The target is a DUF6959 family protein from Pseudomonadota, and the sequence used here may be just one domain of it. Its binding site is a largely helical surface rich in acidic side chains, with a loop at one edge.

Target sequence: MNKHVELLGAPINYAVVQLPDRKFPGVVFQGDSLHSLFIQIKETSEILQSGQVENAMVELNDMRDHLKEVLDYFEKICEEKQVALPYPSES

Starting minibinder, 83 residues: MEGITFEAVDYKSFIKVTVDMPASLVPKNVPNQGGAVINRQTLPGGRRVRLRFPFIKSKKKPLEIDDVVEAVKKLVEQIIAEN

This is the structural model for those sequences.
Amino acid sequence: MNKHVELLGAPINYAVVQLPDRKFPGVVFQGDSLHSLFIQIKETSEILQSGQVENAMVELNDMRDHLKEVLDYFEKICEEKQVALPYPSES
Amino acid sequence: MEGITFEAVDYKSFIKVTVDMPASLVPKNVPNQGGAVINRQTLPGGRRVRLRFPFIKSKKKPLEIDDVVEAVKKLVEQIIAEN
């Protein structure tokens, strides 16, 4: 397969890329990171259903805070490359 | 390792170790390494970070919380040394 993907910043976890024929850039999730996120969400749902509300809130907030770090990096790259965000910014 | 704290939780599907440490000890990019997923949060003010290590449980190798904490301590030492 000879399709090209443009790397818009450093090749880090959650690297920002431009896929061909797409209007906006995307974020690469490493396979192990994606699987881990899925398992953590699934477990959090079970924790909540068992009545452990405080534990579930901690896990949700931890995932939120990590995803916020990823979004902050995505927005930084978009700004550096003068690409509009595909959603309204909260800044 | 002064100013570094380790906390762990043990759930049915994973054990998570959270490490709170000075940001100056951690490179901006911390790749997943040693078979561990590493999630980062930069704390307000930018002086500290939290690194979160979710270890997914499997049938092949049961995880013990004390063993996982020790593995994370070794990973953190490696991260600091490579910075």

The helical part of the site includes the target's D32, S33, S36, I39, Q40, E43, E59, D62, D65, H66 and E69, and the loop contributes I12 and N13. Structures and binding effects alike are computed, and none has been tested by experiment. Every substitution is in the binder, and each design is compared with the template, the best sequence up to that point.

## Design 1: Y11I

If Y11I were made, binding to the target would probably be compromised. The binder's loop residue Y11 lies against target E43, I47, N55 and E59 and hydrogen bonds to E59. Isoleucine keeps only a packing contact with E59, and hydrogen bonds to target E43 and H66 disappear elsewhere. A short, nonpolar side chain seems poorly suited to this acidic patch. The starting sequence remains the template.

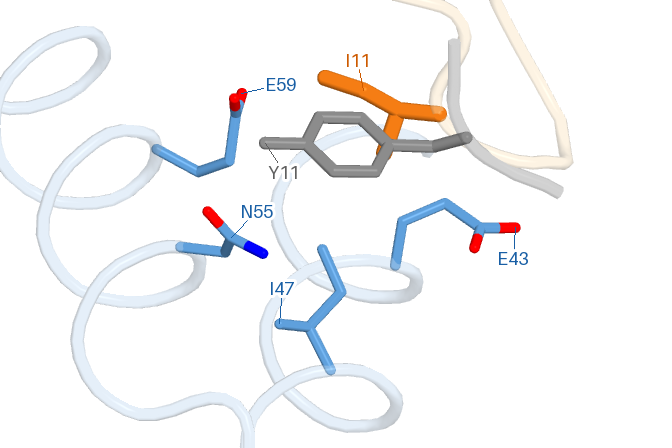
Y11I near target E43, I47, N55 and E59, with the old side chain in gray, the new one in orange and target residues in blue. These views use one predicted model apiece and draw its polar contacts as dashes; the text counts only contacts that most of the models share.

## Design 2: S13Y/N39H/Q41Y

S13Y/N39H/Q41Y is predicted to be highly unfavorable for binding. In the binder's loop, Y13 reaches further than serine, touching target I39, K42, E43 and E46. On strand 3, however, H39 loses the hydrogen bond to target H66, and Y41 trades the one to D65 for packing on E69. Binder R40, between them, also loses its bonds to H66 and E69. The disrupted polar contacts may outweigh the added surface, though no single substitution can be blamed. The template stays.

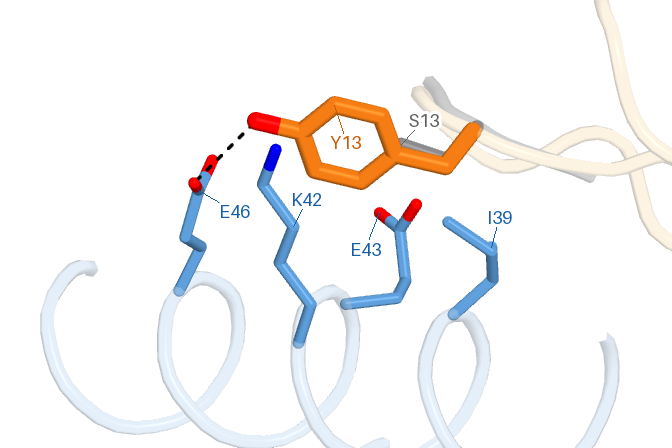
S13Y with target I39, K42, E43 and E46.

## Design 3: V30L

In this binder, V30L boosts predicted binding. The loop residue hydrogen bonds to target N13 through its backbone, which leucine does just as valine did. Elsewhere, binder R40 shifts from a salt bridge with target E69 to simple packing. These contacts do not explain the gain. V30L is carried into the template.

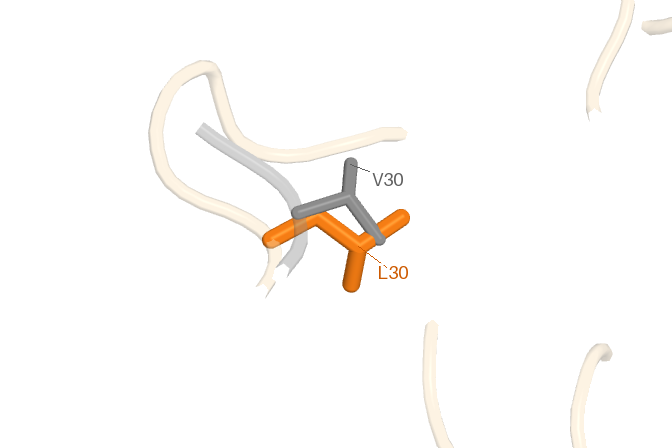
V30L, with no target residue close enough to be drawn.

## Design 4: Y11R/F14Y/K28E

With Y11R/F14Y/K28E, the computed affinity for the target rises. Arginine at loop position 11 turns the hydrogen bond with target E59 into a salt bridge and packs on N55 in place of I47. On strand 2, Y14 preserves the phenylalanine's contacts with target Q40 and E43 while adding a hydrogen bond to E59. Loop residue E28 only grazes target I12, Y73 and K76, where lysine had no lasting contact. Better pairing with the E59 carboxylate is a plausible cause, but the contributions cannot be separated. All three substitutions join the template.

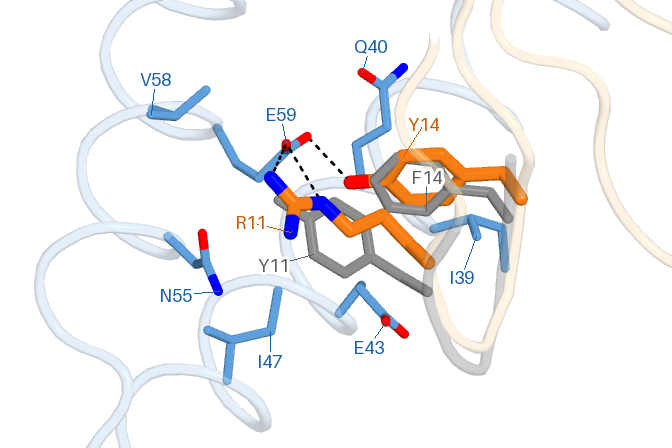
Y11R and F14Y among target I39, Q40, E43, I47, N55, V58 and E59.

## Design 5: Y14A/N29H/N39R

The Y14A/N29H/N39R variant is expected to bind far more weakly than the template. The model cannot place it on the target with confidence, so its new contacts are unknown. Alanine removes the ring that meets target Q40, E43 and E59, histidine replaces a loop residue resting on target I12, and arginine replaces the compact strand 3 partner of target H66. Any of these could contribute, and none is kept.

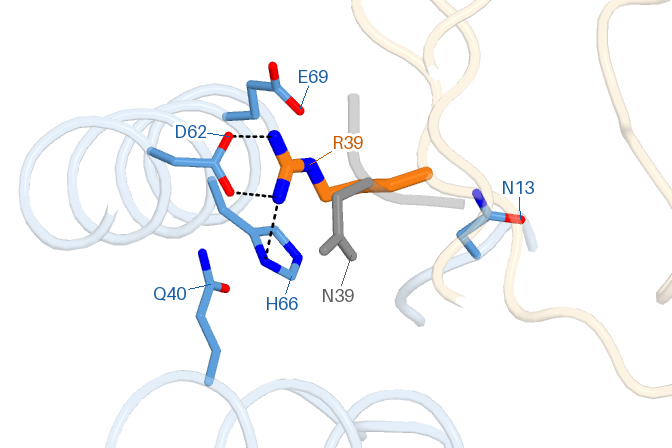
N39R near target N13, Q40, D62, H66 and E69.

## Design 6: N39A

The binder bearing N39A is predicted to stick to the target much less well than the template. Alanine on strand 3 still touches target H66 but lacks the amide that hydrogen bonds to it. The binder's L30 and N32 also lose hydrogen bonds to target N13 and S33. This suggests that the asparagine helps seat a wider stretch of the interface. N39 is retained.

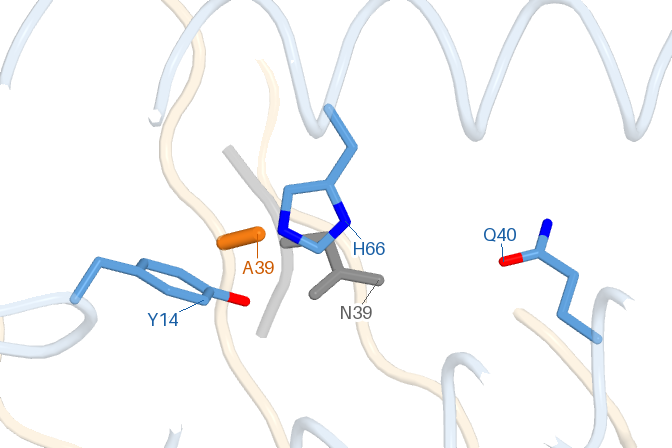
N39A beside the target's Y14, Q40 and H66.

## Design 7: V37T/I38P/R52M

If V37T/I38P/R52M were introduced, binding would probably be severely compromised. On strand 3, T37 leaves the valine's place against target D32, S33 and S36 for N13, while P38 loses a faint contact with N13. On strand 4, neutral M52 cannot maintain the salt bridge with target D62. Binder N32 also gives up hydrogen bonds to target N13 and D32. Both the lost charge and a strand distorted by proline are plausible causes. The template is unchanged.

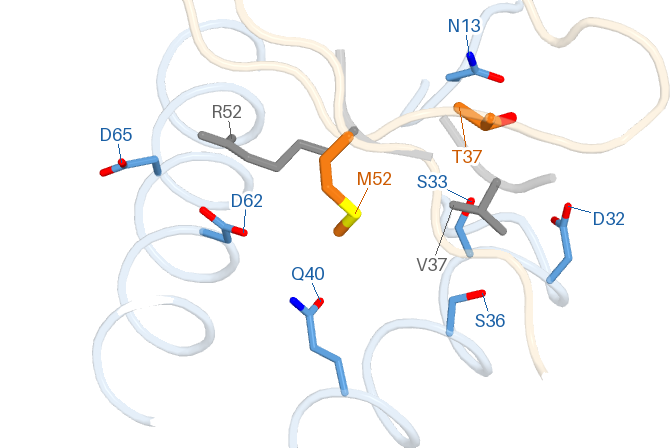
V37T and R52M with target N13, D32, S33, S36, Q40, D62 and D65.

## Design 8: Y14N

Y14N is computed to be strongly unfavorable for binding. No reliable bound arrangement emerges. The template's tyrosine extends from strand 2 across target Q40 and E43 to hydrogen bond with E59. Asparagine can also donate hydrogen bonds, but probably lacks the reach and broad, flat surface needed here. Y14 stays in the binder.

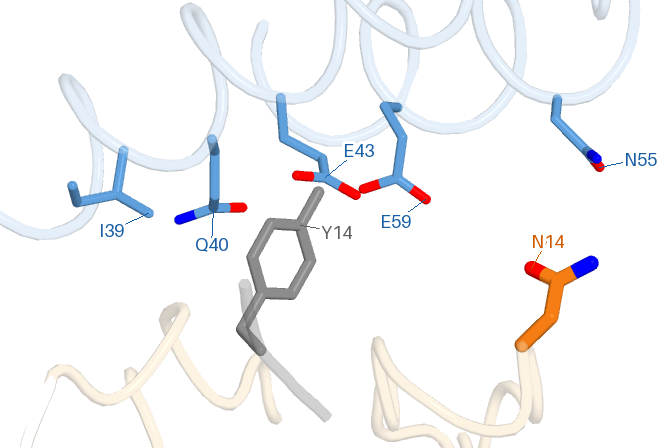
Y14N laid onto the template's pose, near target I39, Q40, E43, N55 and E59.

## Design 9: P54I

P54I boosts modeled binding in this binder. Both residues pack against target Q40 from strand 4. With isoleucine, binder Y14 gains contact with target I39, while R11 loses contact with E43. Isoleucine favors strand geometry and restores the backbone NH that proline lacks, so it may give the binding face better support. P54I enters the template.

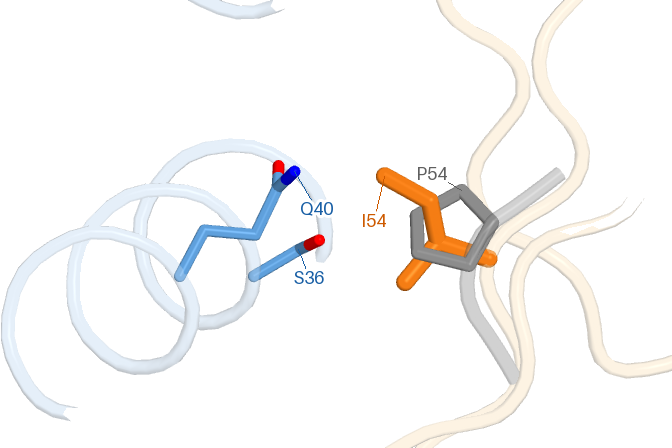
P54I next to target S36 and Q40.

## Design 10: K16P

With K16P, predicted affinity falls. The lysine on strand 2 forms salt bridges with target E59 and D62, whereas proline makes no persistent contact. Binder R52 picks up a salt bridge with E59, but Q41 loses its hydrogen bond to target D65 and I54 leaves target Q40. Removing a well-placed charge, and perhaps disturbing the strand, would account for the decline. K16 is kept.

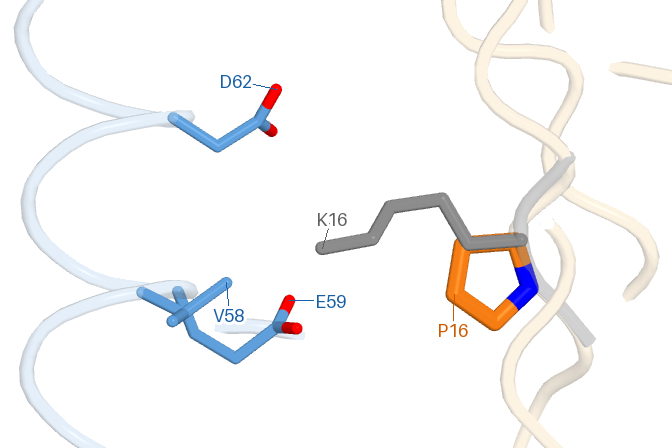
K16P facing target V58, E59 and D62.

## Design 11: R11K

For the R11K variant, computed binding is weaker than that of the template. Lysine preserves the salt bridge from this loop to target E59 but no longer packs on N55, and binder Y14 loses contact with target I39. Charge alone appears insufficient: arginine's longer, broader side chain may fill the site better. R11 stays.

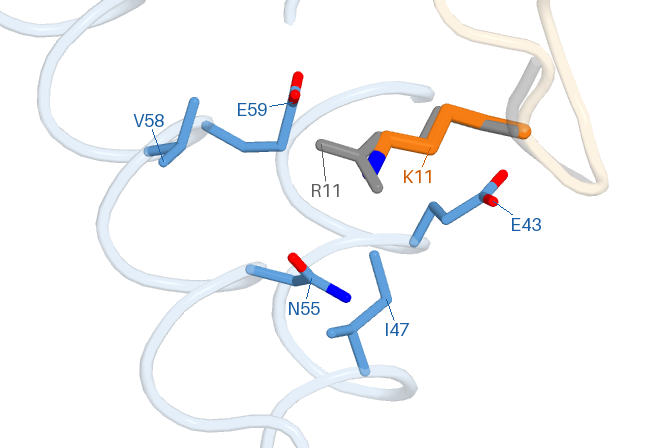
R11K among target E43, I47, N55, V58 and E59.

## Design 12: K16R

The binder carrying K16R is expected to hold the target less well than the template does. Arginine keeps the salt bridges with target E59 and D62 and adds packing on D62. Nearby, binder R52 gains contacts with target Q40 and H66, but R40 and Q41 on strand 3 lose theirs with H66, E69 and D65. The bulkier group may rearrange its neighbors at that strand's expense. The template retains lysine.

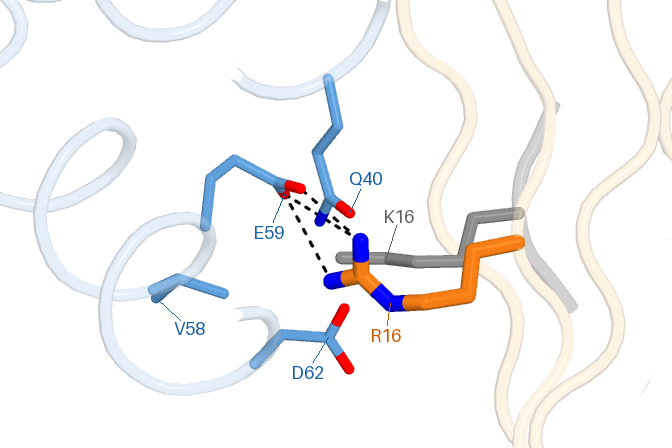
K16R with target Q40, V58, E59 and D62.

## Design 13: I56Y

Were I56Y made, binding would probably suffer. Isoleucine on strand 4 makes a simple hydrophobic contact with target I39. Tyrosine keeps it, packs on H35 and S36, and hydrogen bonds to both. The richer contacts do not explain the decline, although burying a larger, more polar group may carry a cost. The substitution is dropped.

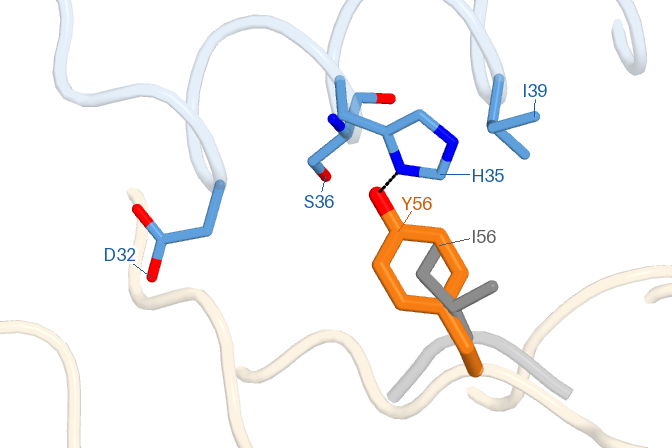
I56Y near target D32, H35, S36 and I39.

## Design 14: K16R/I38T/I54N

K16R/I38T/I54N is predicted to be very unfavorable for binding. R16 again pairs with target E59 and D62, and T38 on strand 3 brushes N13 as isoleucine did. On strand 4, N54 leaves target Q40 and only skims S36. Binder Y14 loses target I39, and R40 loses its backbone hydrogen bond to H66. The drop exceeds that for K16R alone, so the polar replacements probably add to the harm, in unknown shares. The template stands.

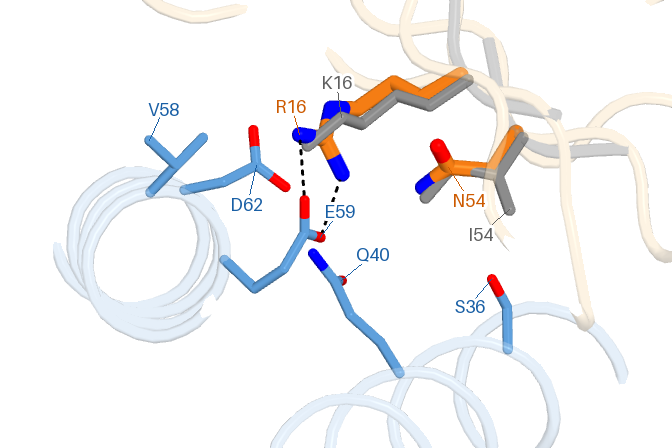
K16R and I54N with target S36, Q40, V58, E59 and D62.

## Design 15: R11Q/S13P/Y14F

In this binder, R11Q/S13P/Y14F sharply reduces predicted binding. The model finds no dependable placement on the target. Glutamine removes the charge and phenylalanine the hydroxyl that engage target E59, while proline removes the loop serine's hydrogen bond donors near E43. Phenylalanine at 14 was compatible with a bound pose in the starting design, so the cause likely involves the other changes or their combination. None is carried forward.

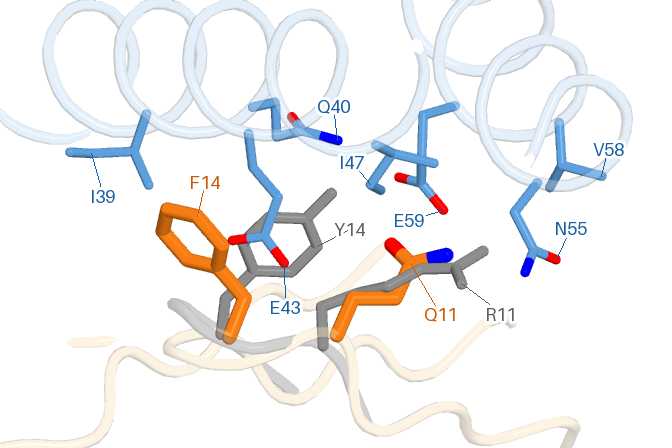
Y14F and R11Q laid onto the template's pose, near target I39, Q40, E43, I47, N55, V58 and E59.

## Design 16: Y14R

With Y14R, the modeled affinity falls steeply. The bound position is too uncertain to assign contacts. A positive charge might seem suited to target E43 and E59, but the template's tyrosine also packs against I39 and Q40. Together with Y14N, this suggests that the strand 2 position needs an aromatic ring. Tyrosine is retained.

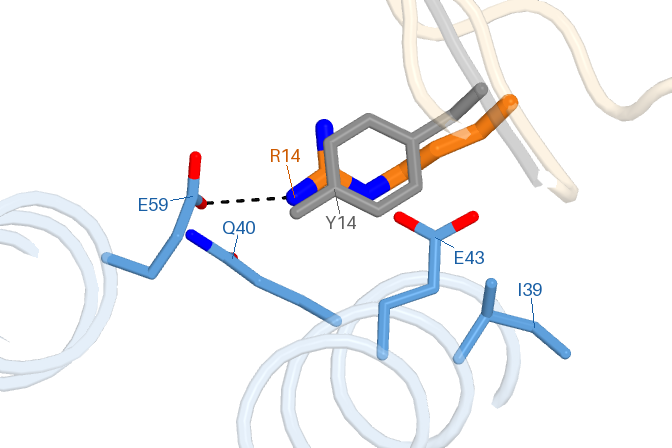
Y14R near target I39, Q40, E43 and E59.

## Design 17: R40G

The R40G variant is predicted to bind more weakly than the template. Binder R40 packs on target E69 and hydrogen bonds to H66 through its backbone. Glycine is left only loosely touching either, and neighboring binder N39 loses its own bond to H66. Added flexibility in strand 3 could explain why even a backbone contact is lost. R40 remains.

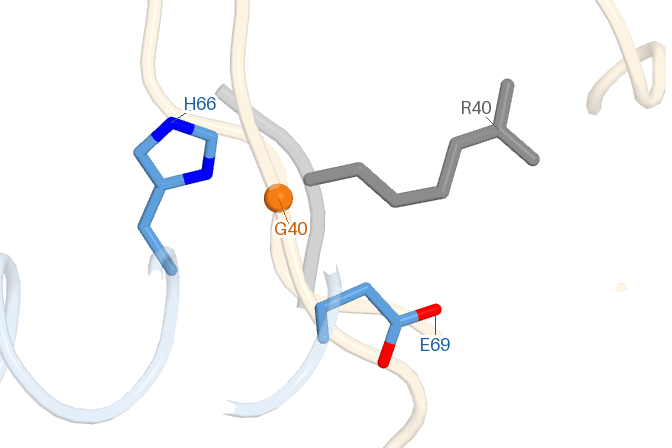
R40G beside target H66 and E69.

## Design 18: T42E

The binder bearing T42E is expected to stick to the target less well than the template. Threonine on strand 3 hydrogen bonds to target E69 through both backbone and side chain. Glutamate keeps only the backbone bond, and binder R40 loses its contacts with H66 and E69. Replacing a hydroxyl with a negative charge beside E69 probably introduces repulsion. T42 is kept.

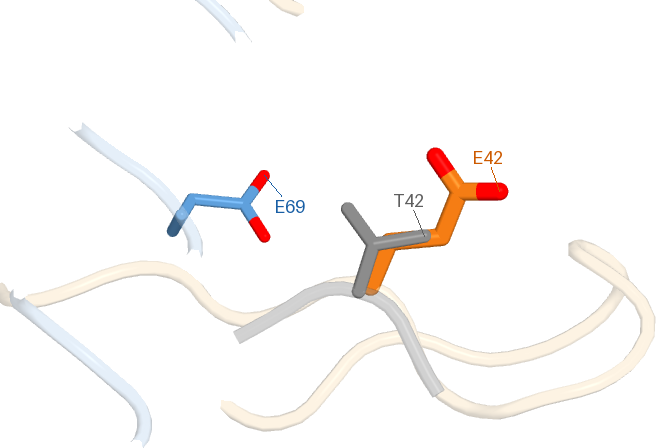
T42E next to target E69.

## What the target favors

The best design overall is design 9, which carries Y11R/F14Y/K28E/V30L/P54I. Its interface is modeled with confidence, and its predicted binding is far better than that of the starting sequence.

Final sequence: MEGITFEAVDRKSYIKVTVDMPASLVPENLPNQGGAVINRQTLPGGRRVRLRFIFIKSKKKPLEIDDVVEAVKKLVEQIIAEN

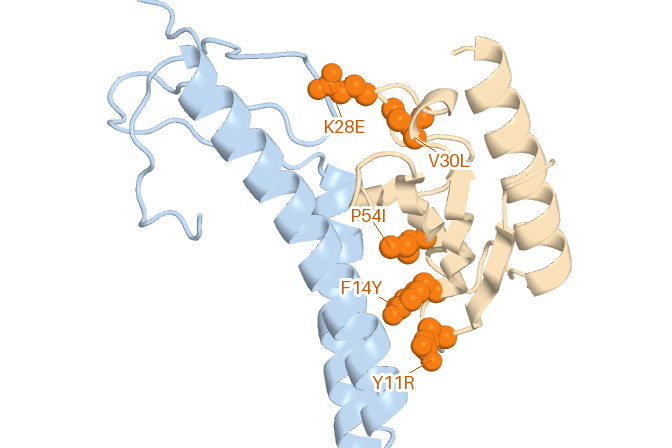
The whole final complex, with the target in pale blue, the binder in pale orange and the side chains that differ from the start as orange spheres.

The predictions favor a binder that meets target E59 and D62 with well-fitted positive charges: arginine at 11 and lysine at 16, accompanied by R52. Exchanging lysine and arginine at either 11 or 16 weakens predicted binding. Position 14 favors an aromatic ring across target I39, Q40 and E43, with tyrosine also reaching E59.

Along strand 3, the models favor keeping the binder's N39, R40, Q41 and T42 against target D65, H66 and E69, with the amide of N39 especially important. Isoleucine is preferred at 54 and 56, against target Q40 and I39. Leucine is preferred at 30 for reasons the contacts leave unclear, while N32 and V37 cover the patch around target D32 and S33.

The predictions argue against losing the ring at 14, placing proline at 16 or glycine at 40, and putting an acid opposite target E69. They also caution against adding bulk merely to gain contacts, since a larger side chain can touch more of this target and still lower the expected affinity.